User: The target is a type III secretion system chaperone from Chromatiaceae. Where does the minibinder sit on it?

Target: MTFDELTQSLSGRFGLSELAANQDGMIRLAFAGDVDVDIEPEAELDALHIYSALGPQTDDPDVLTRLLAANLFGKDTGGAVIALDDFLKQILLVRTFALSTLDVDAFLAALEEFVNHAELWRNRLTSGDLTSYPTREPATDLRPELMIRG

Starting binder: MEVKEVKPPGEGGYSLKLYKEVYEIIKEIYPMTEEEYKRLMEEYKDSENARAVIEAAYEESLKQ

This is the structural model for those sequences.
């Protein structure tokens, strides 16, 4: 599909009366959790980019390590990528789609996952609590007596 | 999911296409002089994302 076809579909699906790209050929949608998503075509690469700011850049190596670990096969990003813009000093969540073969229903499902992960990462980075993603949870939360009563 | 608002993009300054284009120019002239800043701001006056990147680069140039 083209970007114009996508914007028409999104307008209908979200019940928006007018959804049009700005002079830079982009749109921005605001969702719950203070998540704004920019939607930008790059037609010469057959690409549609979506991205959202997660927070200011950090130099904390423990945070940076957690962000890198989250990117492995997209496991904690919903298939998106966490990246640093070290010029504008921002942490971004980014995902790219092939525009020509884009399916609107698949895109909307991916966008929902993207918004959910953007909100979670914004909250984690703001609070400084990055422990909510460890795959090794404390065993004390899985007490046998609690599971037996279940 | 629900869209709460359609916002104008650009106050964060990021547009991947325009960032790539403007970033390469800035790399060649960095640190940016005031004359280069004014020239680039006029050249890209119709792109809010490009202007945001140019402004950020100029601010960084002033810190030396």
């Amino acid at each position: 599909m083209t970007f114009d076809e996508l914007t028409q579909s999104l307008s209908g699906r979200f019940g928006l009366s007018e959804l049009a790209a700005n002079q830079d050929g982009m749109i921005r949608l605001a969702f719950a959790g203070d998540v704004d998503v920019d939607i930008e075509p790059e037609a010469e690469l057959d690409a549609l980019h979506i991205y959202s700011a997660l927070g200011p850049q950090t130099d904390d190596p423990d945070v940076l390590t957690r962000l890198l670990a989250a990117n492995l096969f997209g496991k904690d990003t919903g298939g998106a990528v966490i990246a640093l813009d070290d010029f504008l000093k921002q942490i971004l969540l980014v995902r790219t789609f092939a525009l020509s073969t884009l399916d609107v229903d698949a895109f909307l499902a991916a966008l929902e996952e993207f918004v959910n992960h953007a909100e979670l990462w914004r909250n984690r980075l703001t609070s400084g609590d990055l422990t909510s993603y460890p795959t090794r949870e404390p065993a004390t939360d899985l007490r046998p007596e609690l599971m037996i009563r279940g | 999911m629900e869209v709460k608002e359609v916002k104008p993009p650009g106050e964060g300054g990021y547009s991947l296409k325009l960032y790539k284009e403007v970033y390469e120019i800035i790399k060649e002239i960095y640190p940016m002089t005031e004359e280069e800043y004014k020239r680039l701001m006029e050249e890209y006056k119709d792109s809010e994302n490009a202007r945001a990147v140019i402004e950020a680069a100029y601010e960084e140039s002033l810190k030396q």

Expert: Its N-terminal strand pairs with the target's strand at Arg28 to Ala30, while a loop and helices reach across the sheet toward target Phe87. All structures and effects here are model predictions, with no binding measurements behind them.

User: What does the first trial, p.Asn49Met with p.Ala56Arg, do?

Expert: It is predicted to strengthen binding and becomes the incumbent, the design that further changes build on. In the binder's third helix, Arg56 rests against target Phe87, which alanine only grazed, despite the like charge of target Lys89 nearby. Position 49 stays peripheral. The longer reach may help, but neither change is tested alone.

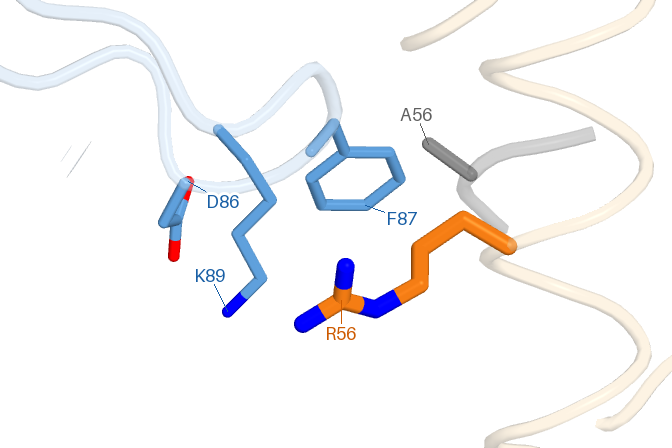
The p.Ala56Arg change near target Asp86, Phe87 and Lys89, with the old side chain gray and overlaid on the new pose, the new one orange and target residues blue. In every panel, a dashed line is a polar contact in that particular model; some don't hold up in repeat predictions, and the text doesn't count them.

User: Next, p.Tyr14Lys with p.Lys17His?

Expert: Predicted affinity decreases, so the incumbent stays. Binder Tyr14, in the loop, lies against target Tyr51, Leu88 and Leu92 and hydrogen-bonds to Asp85. Lysine keeps only a backbone bond to Tyr51. Binder His17 preserves the backbone bond to target Glu40, making the lost ring the likelier cause.

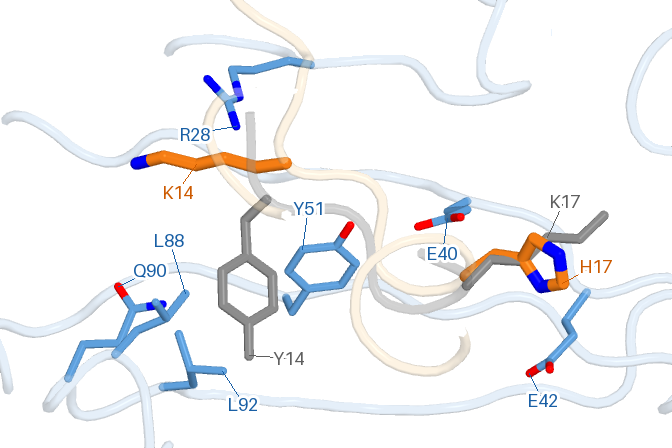
The p.Tyr14Lys and p.Lys17His changes near target Glu40, Tyr51 and Leu92.

User: And p.Gly10Arg?

Expert: This is predicted to strengthen binding greatly and is carried forward. The loop glycine has no lasting contact, whereas arginine lies along target Arg28 and forms a salt bridge with Asp38. That pairing plausibly outweighs the repulsion between the arginines.

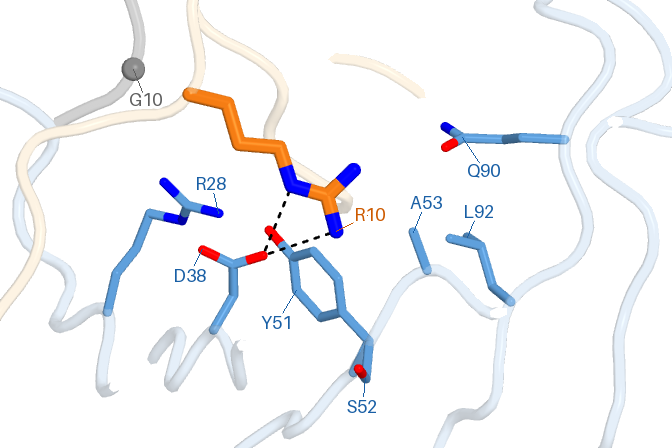
The p.Gly10Arg change near target Arg28 and Asp38.

User: What about p.Arg10Gln with p.Lys17Asp?

Expert: The pair is predicted to be very damaging and is dropped. Binder Gln10 hydrogen-bonds to target Arg28 but loses the Asp38 salt bridge. Binder Asp17 gives up lysine's bridge to target Glu44 and sits near the similarly charged Glu42. Both losses could contribute.

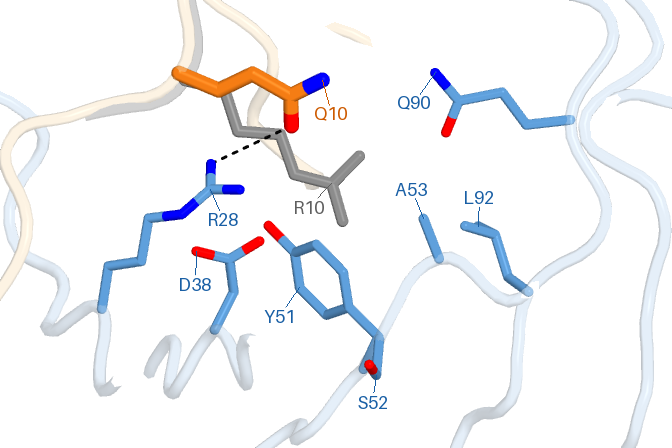
The p.Arg10Gln change near target Arg28 and Asp38.

User: How do p.Pro9Ala and p.Arg10Asn fare?

Expert: They are predicted to weaken binding and are not kept. Binder Ala9 touches target Asn22 as proline does. Binder Asn10 still meets target Arg28 but has no charge to pair with Asp38, which may explain the decline.

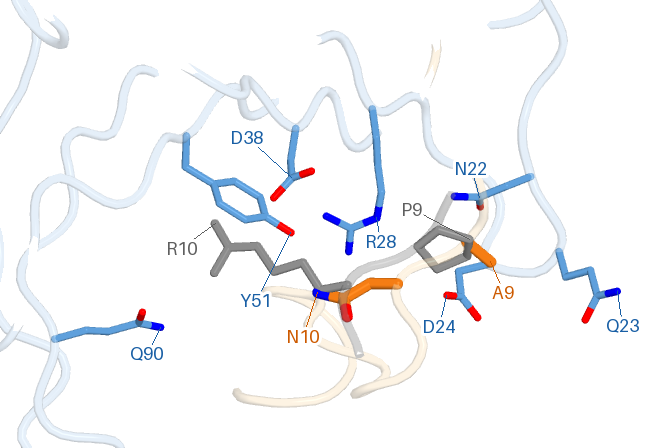
The p.Pro9Ala and p.Arg10Asn changes near target Asn22, Arg28 and Asp38.

User: And p.Glu2Asp with p.Lys20Tyr?

Expert: Predicted affinity decreases sharply, leaving the incumbent in place. Binder position 2 hardly meets the target in either form. Lys20, in the binder's first helix, forms a salt bridge with target Glu42, while tyrosine finds no stable partner, so suspicion falls there.

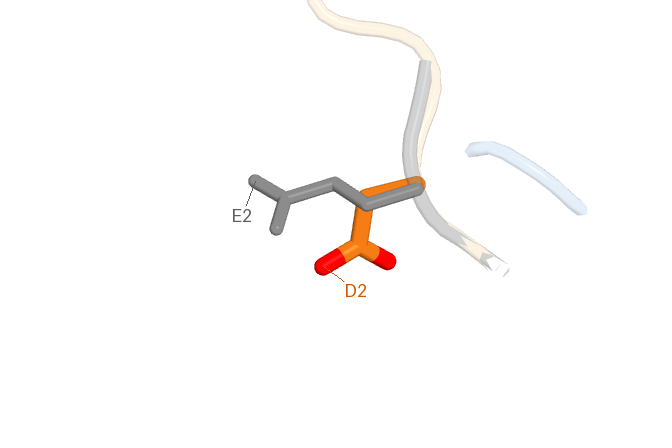
The p.Glu2Asp change, with no target residue close enough to draw.

User: What happens with p.Met1Tyr and p.Lys4Phe?

Expert: They are predicted to be very harmful and are discarded. Binder Met1 nestles among target Phe14, Phe31 and Leu111. Tyrosine loses the latter two, although it hydrogen-bonds to the backbone of target Leu108. Binder Phe4 retains the strand pairing with target Ala30. Flexible methionine may fit this greasy patch better than a rigid ring.

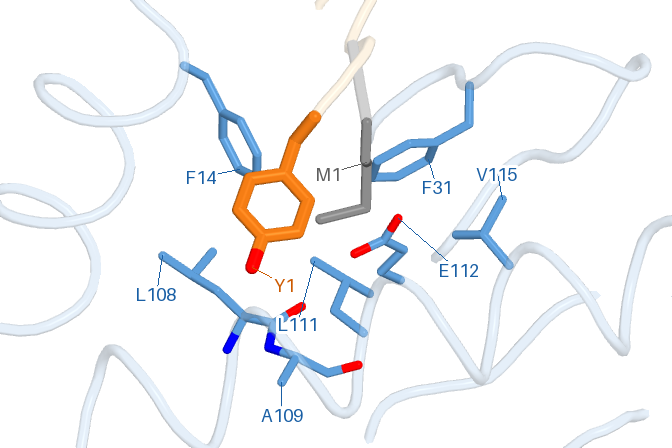
The p.Met1Tyr change near target Phe14, Phe31, Leu108 and Leu111.

User: Next, p.Glu5Ser with p.Tyr19Met?

Expert: This trial is predicted to weaken binding, so the incumbent stands. Binder Ser5 keeps the backbone bond to target Ala30. Binder Tyr19 hydrogen-bonds to target Asp85 and leans on Phe87 and Leu88, but methionine retains only Phe87. The missing ring and hydroxyl probably matter.

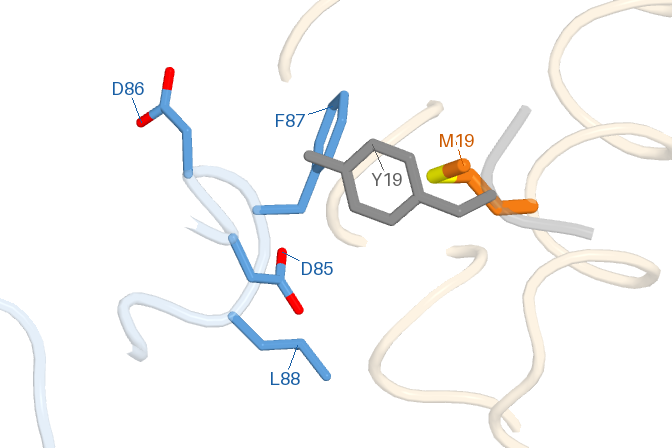
The p.Tyr19Met change near target Asp85, Phe87 and Leu88.

User: And p.Lys7Leu with p.Pro8Ser?

Expert: Together they are predicted to be advantageous, giving a new incumbent. On the binder's strand, Leu7 keeps lysine's contacts with target Arg28, Ala30 and Asp36, shedding both a salt bridge to Asp36 and repulsion from Arg28. Binder position 8 remains marginal.

Binder Pro9 now also settles against target Met26, Ile27 and Arg28, while binder Arg10 trades target Asp38 for a salt bridge with Asp24. The gain may come from this reseated loop, though neither change can take the credit alone.

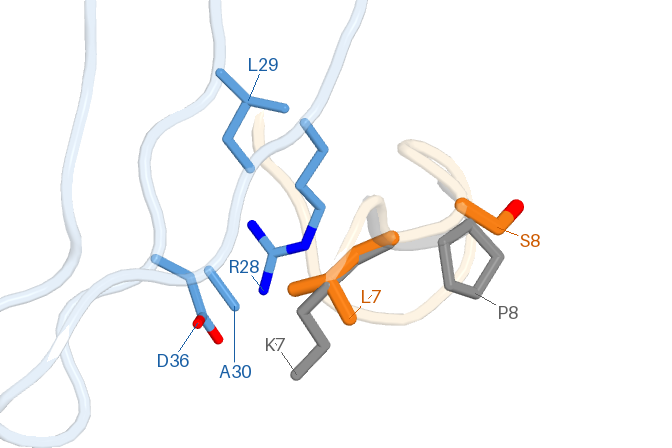
The p.Lys7Leu and p.Pro8Ser changes near target Arg28, Ala30 and Asp36.

User: What about p.Val3Phe with p.Leu7Asn?

Expert: A large decrease in predicted affinity rules them out. Binder Phe3 reaches target Leu111 but loses valine's contact with target Leu16. Binder Asn7 loses the backbone bond to target Arg28, and the pose shifts. Extra bulk at position 3 or a short polar side chain at 7 could unseat the strand.

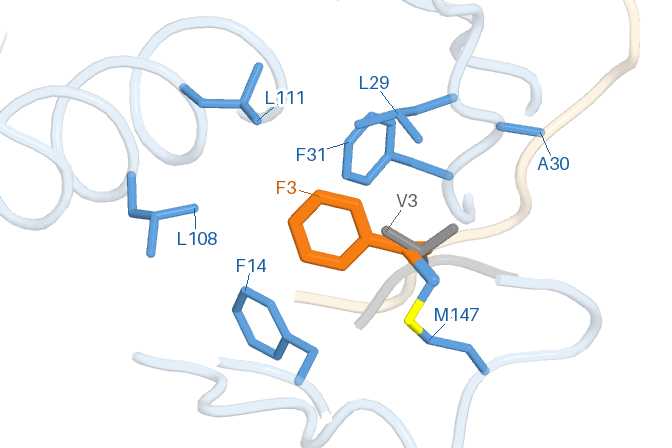
The p.Val3Phe change near target Phe14, Leu29, Phe31 and Leu111.

User: And p.Tyr14Thr?

Expert: It is predicted to be very damaging and is rejected. Binder Tyr14 now spans target Tyr51, Gln90 and Leu92, with hydrogen bonds to Asp85 and, through its backbone, Asp38. Threonine merely brushes target Asp24 and Met26. Together with the lysine result, this suggests the site needs tyrosine's broad ring and hydroxyl.

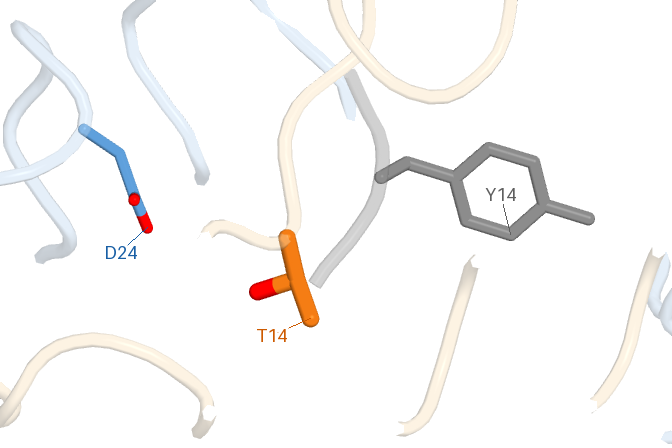
The p.Tyr14Thr change near target Asp24, with the old binder overlaid on the new pose.

User: How about p.Arg10Gln with p.Leu18Glu?

Expert: Predicted affinity decreases greatly, and the incumbent remains. Binder Gln10 loses arginine's contact with target Gln23 and its bridge to Asp24. Binder Leu18 only skims that aspartate, and glutamate makes no lasting contact. The lost bridge is the more evident cost.

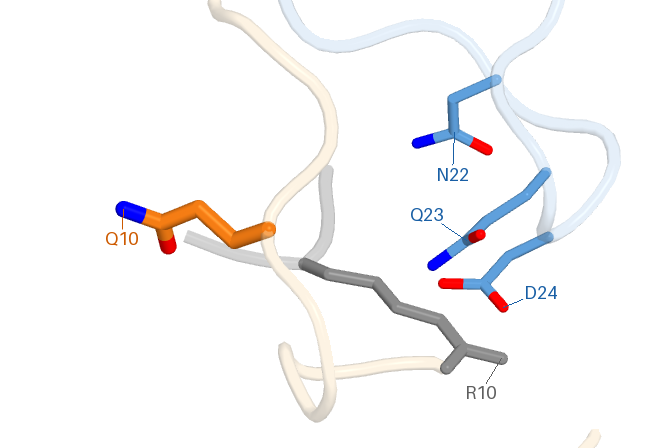
The p.Arg10Gln change near target Asn22, Gln23 and Asp24.

User: And p.Arg10Leu with p.Ala52Phe?

Expert: These are predicted to weaken binding severely and are set aside. Binder Leu10 touches target Arg28 instead of pairing with Asp24. In the binder's third helix, Phe52 contacts target Asp86 and Phe87 in place of alanine's Leu88. The pose moves, and either change could be responsible.

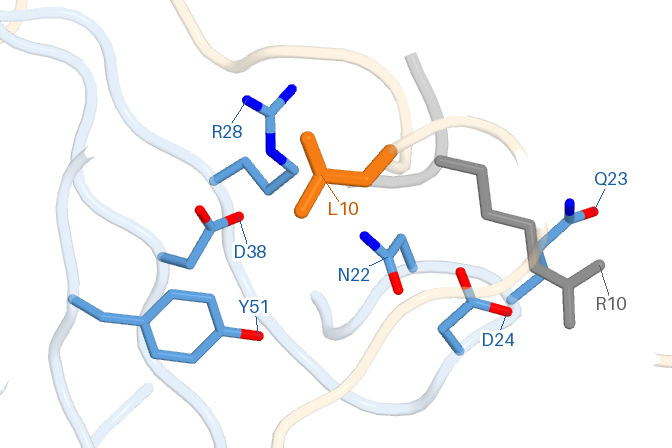
The p.Arg10Leu change near target Gln23, Asp24 and Arg28.

User: What does p.Arg10Asn do alone?

Expert: It is predicted to be very harmful, so arginine stays. Asparagine hydrogen-bonds to target Arg28, but the Asp24 bridge disappears and binder Pro9 leaves target Met26 and Ile27. A neutral hydrogen bond apparently cannot replace the charged anchor.

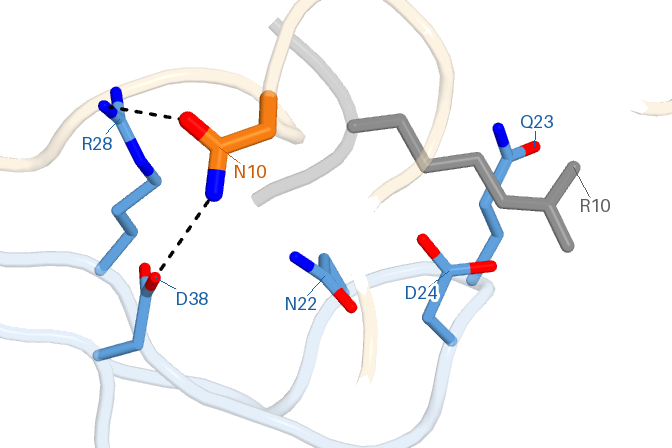
The p.Arg10Asn change near target Asp24 and Arg28.

User: And p.Ala52Glu?

Expert: Predicted affinity decreases steeply, and the change is dropped. Alanine sits against target Leu88, whereas glutamate scarcely reaches it or Phe87. A small nonpolar side chain probably suits this hydrophobic spot better than a charged one.

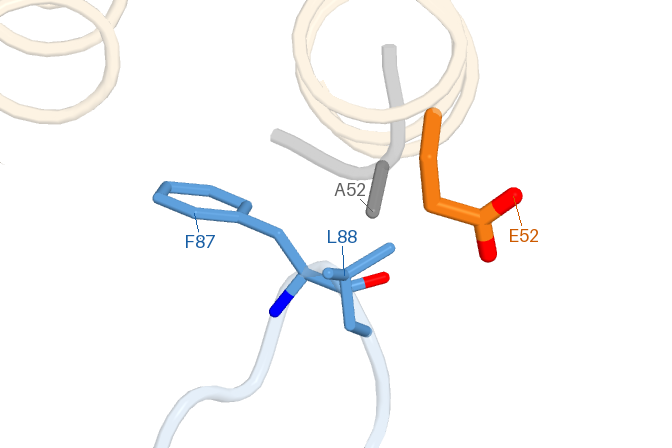
The p.Ala52Glu change near target Phe87 and Leu88, with the old binder overlaid on the new pose.

User: What about p.Pro9Met?

Expert: It is predicted to weaken binding greatly and is not retained. Proline fits against target Asn22, Met26, Ile27 and Arg28, while methionine meets target Leu19 instead. The pose shifts, and binder Met1 and Val3 leave target Phe14. Proline's compact, rigid ring may hold the strand in register.

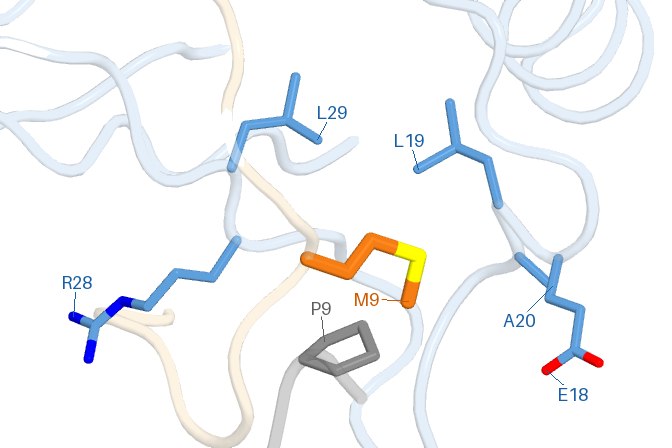
The p.Pro9Met change near target Leu19 and Arg28, with the old binder overlaid on the new pose.

User: And p.Arg10Leu by itself?

Expert: This is predicted to be very damaging, so the incumbent holds. Leucine loses target Gln23 and Asp24 without finding another stable partner. As with glutamine and asparagine, the absent positive charge is a likely explanation.

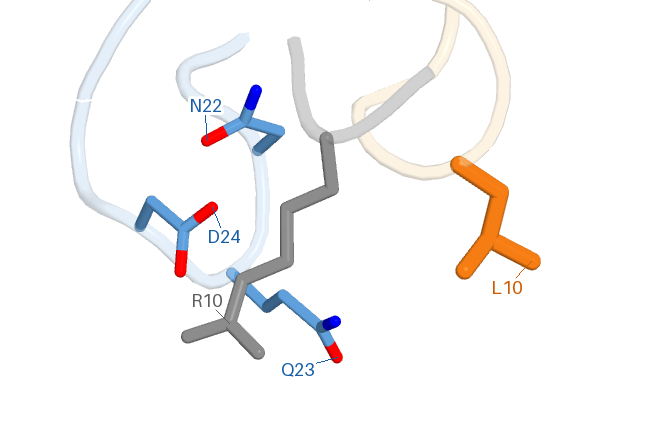
The p.Arg10Leu change near target Gln23 and Asp24.

User: How do p.Leu16Ile and p.Lys17Glu fare?

Expert: They are predicted to be very harmful and are discarded. Both binder positions keep their backbone bonds to target Glu40, and Ile16 adds target Tyr51 to leucine's His49 contact. Binder Glu17, however, brings negative charge beside target Glu40 and Glu42. Repulsion is plausible, as with aspartate there, though neither acid is tested alone.

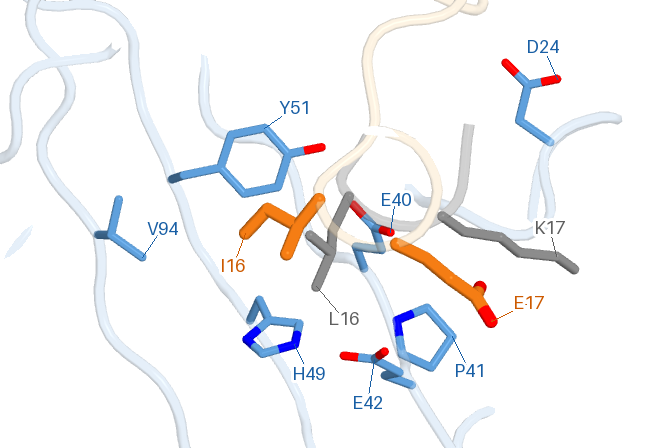
The p.Leu16Ile and p.Lys17Glu changes near target Glu40, Glu42, His49 and Tyr51.

User: Which design is best overall?

Expert: The incumbent carrying p.Lys7Leu, p.Pro8Ser, p.Gly10Arg, p.Asn49Met and p.Ala56Arg. It is predicted to bind far more strongly than the start, with a confidently modelled interface.

Final binder: MEVKEVLSPREGGYSLKLYKEVYEIIKEIYPMTEEEYKRLMEEYKDSEMARAVIERAYEESLKQ

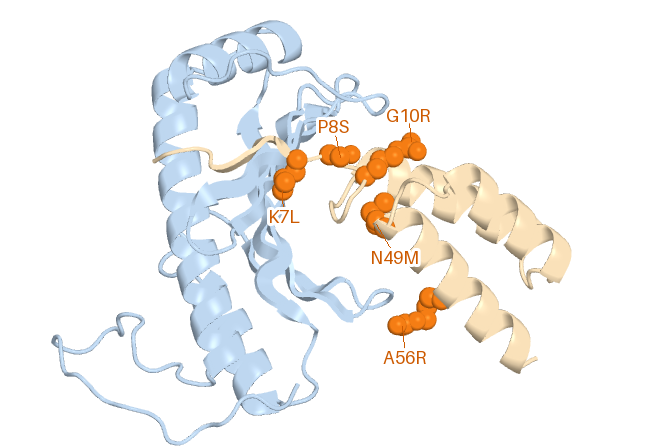
The whole final complex, with the target pale blue, the binder pale orange and side chains that differ from the start as orange spheres.

User: So what does this target want from a binder?

Expert: The predictions favor a strand paired with target Arg28 and Ala30, with binder Met1 and Val3 filling the hydrophobic patch around target Phe14 and Phe31, and Leu7 lying across the sheet. Single changes give the clearest support to four binder positions: rigid proline at 9, arginine at 10 to reach a target aspartate, tyrosine at 14 between target Tyr51 and Asp85, and small, nonpolar alanine at 52 against target Leu88.

Paired changes more tentatively favor binder Tyr19 near target Asp85, lysines at binder positions 17 and 20 facing the target's glutamates, and binder Arg56 on target Phe87. The predictions argue against neutral residues at binder position 10, acids at 17 or 52, replacing Pro9 or either interface tyrosine, and probably aromatic bulk at 1 or 3.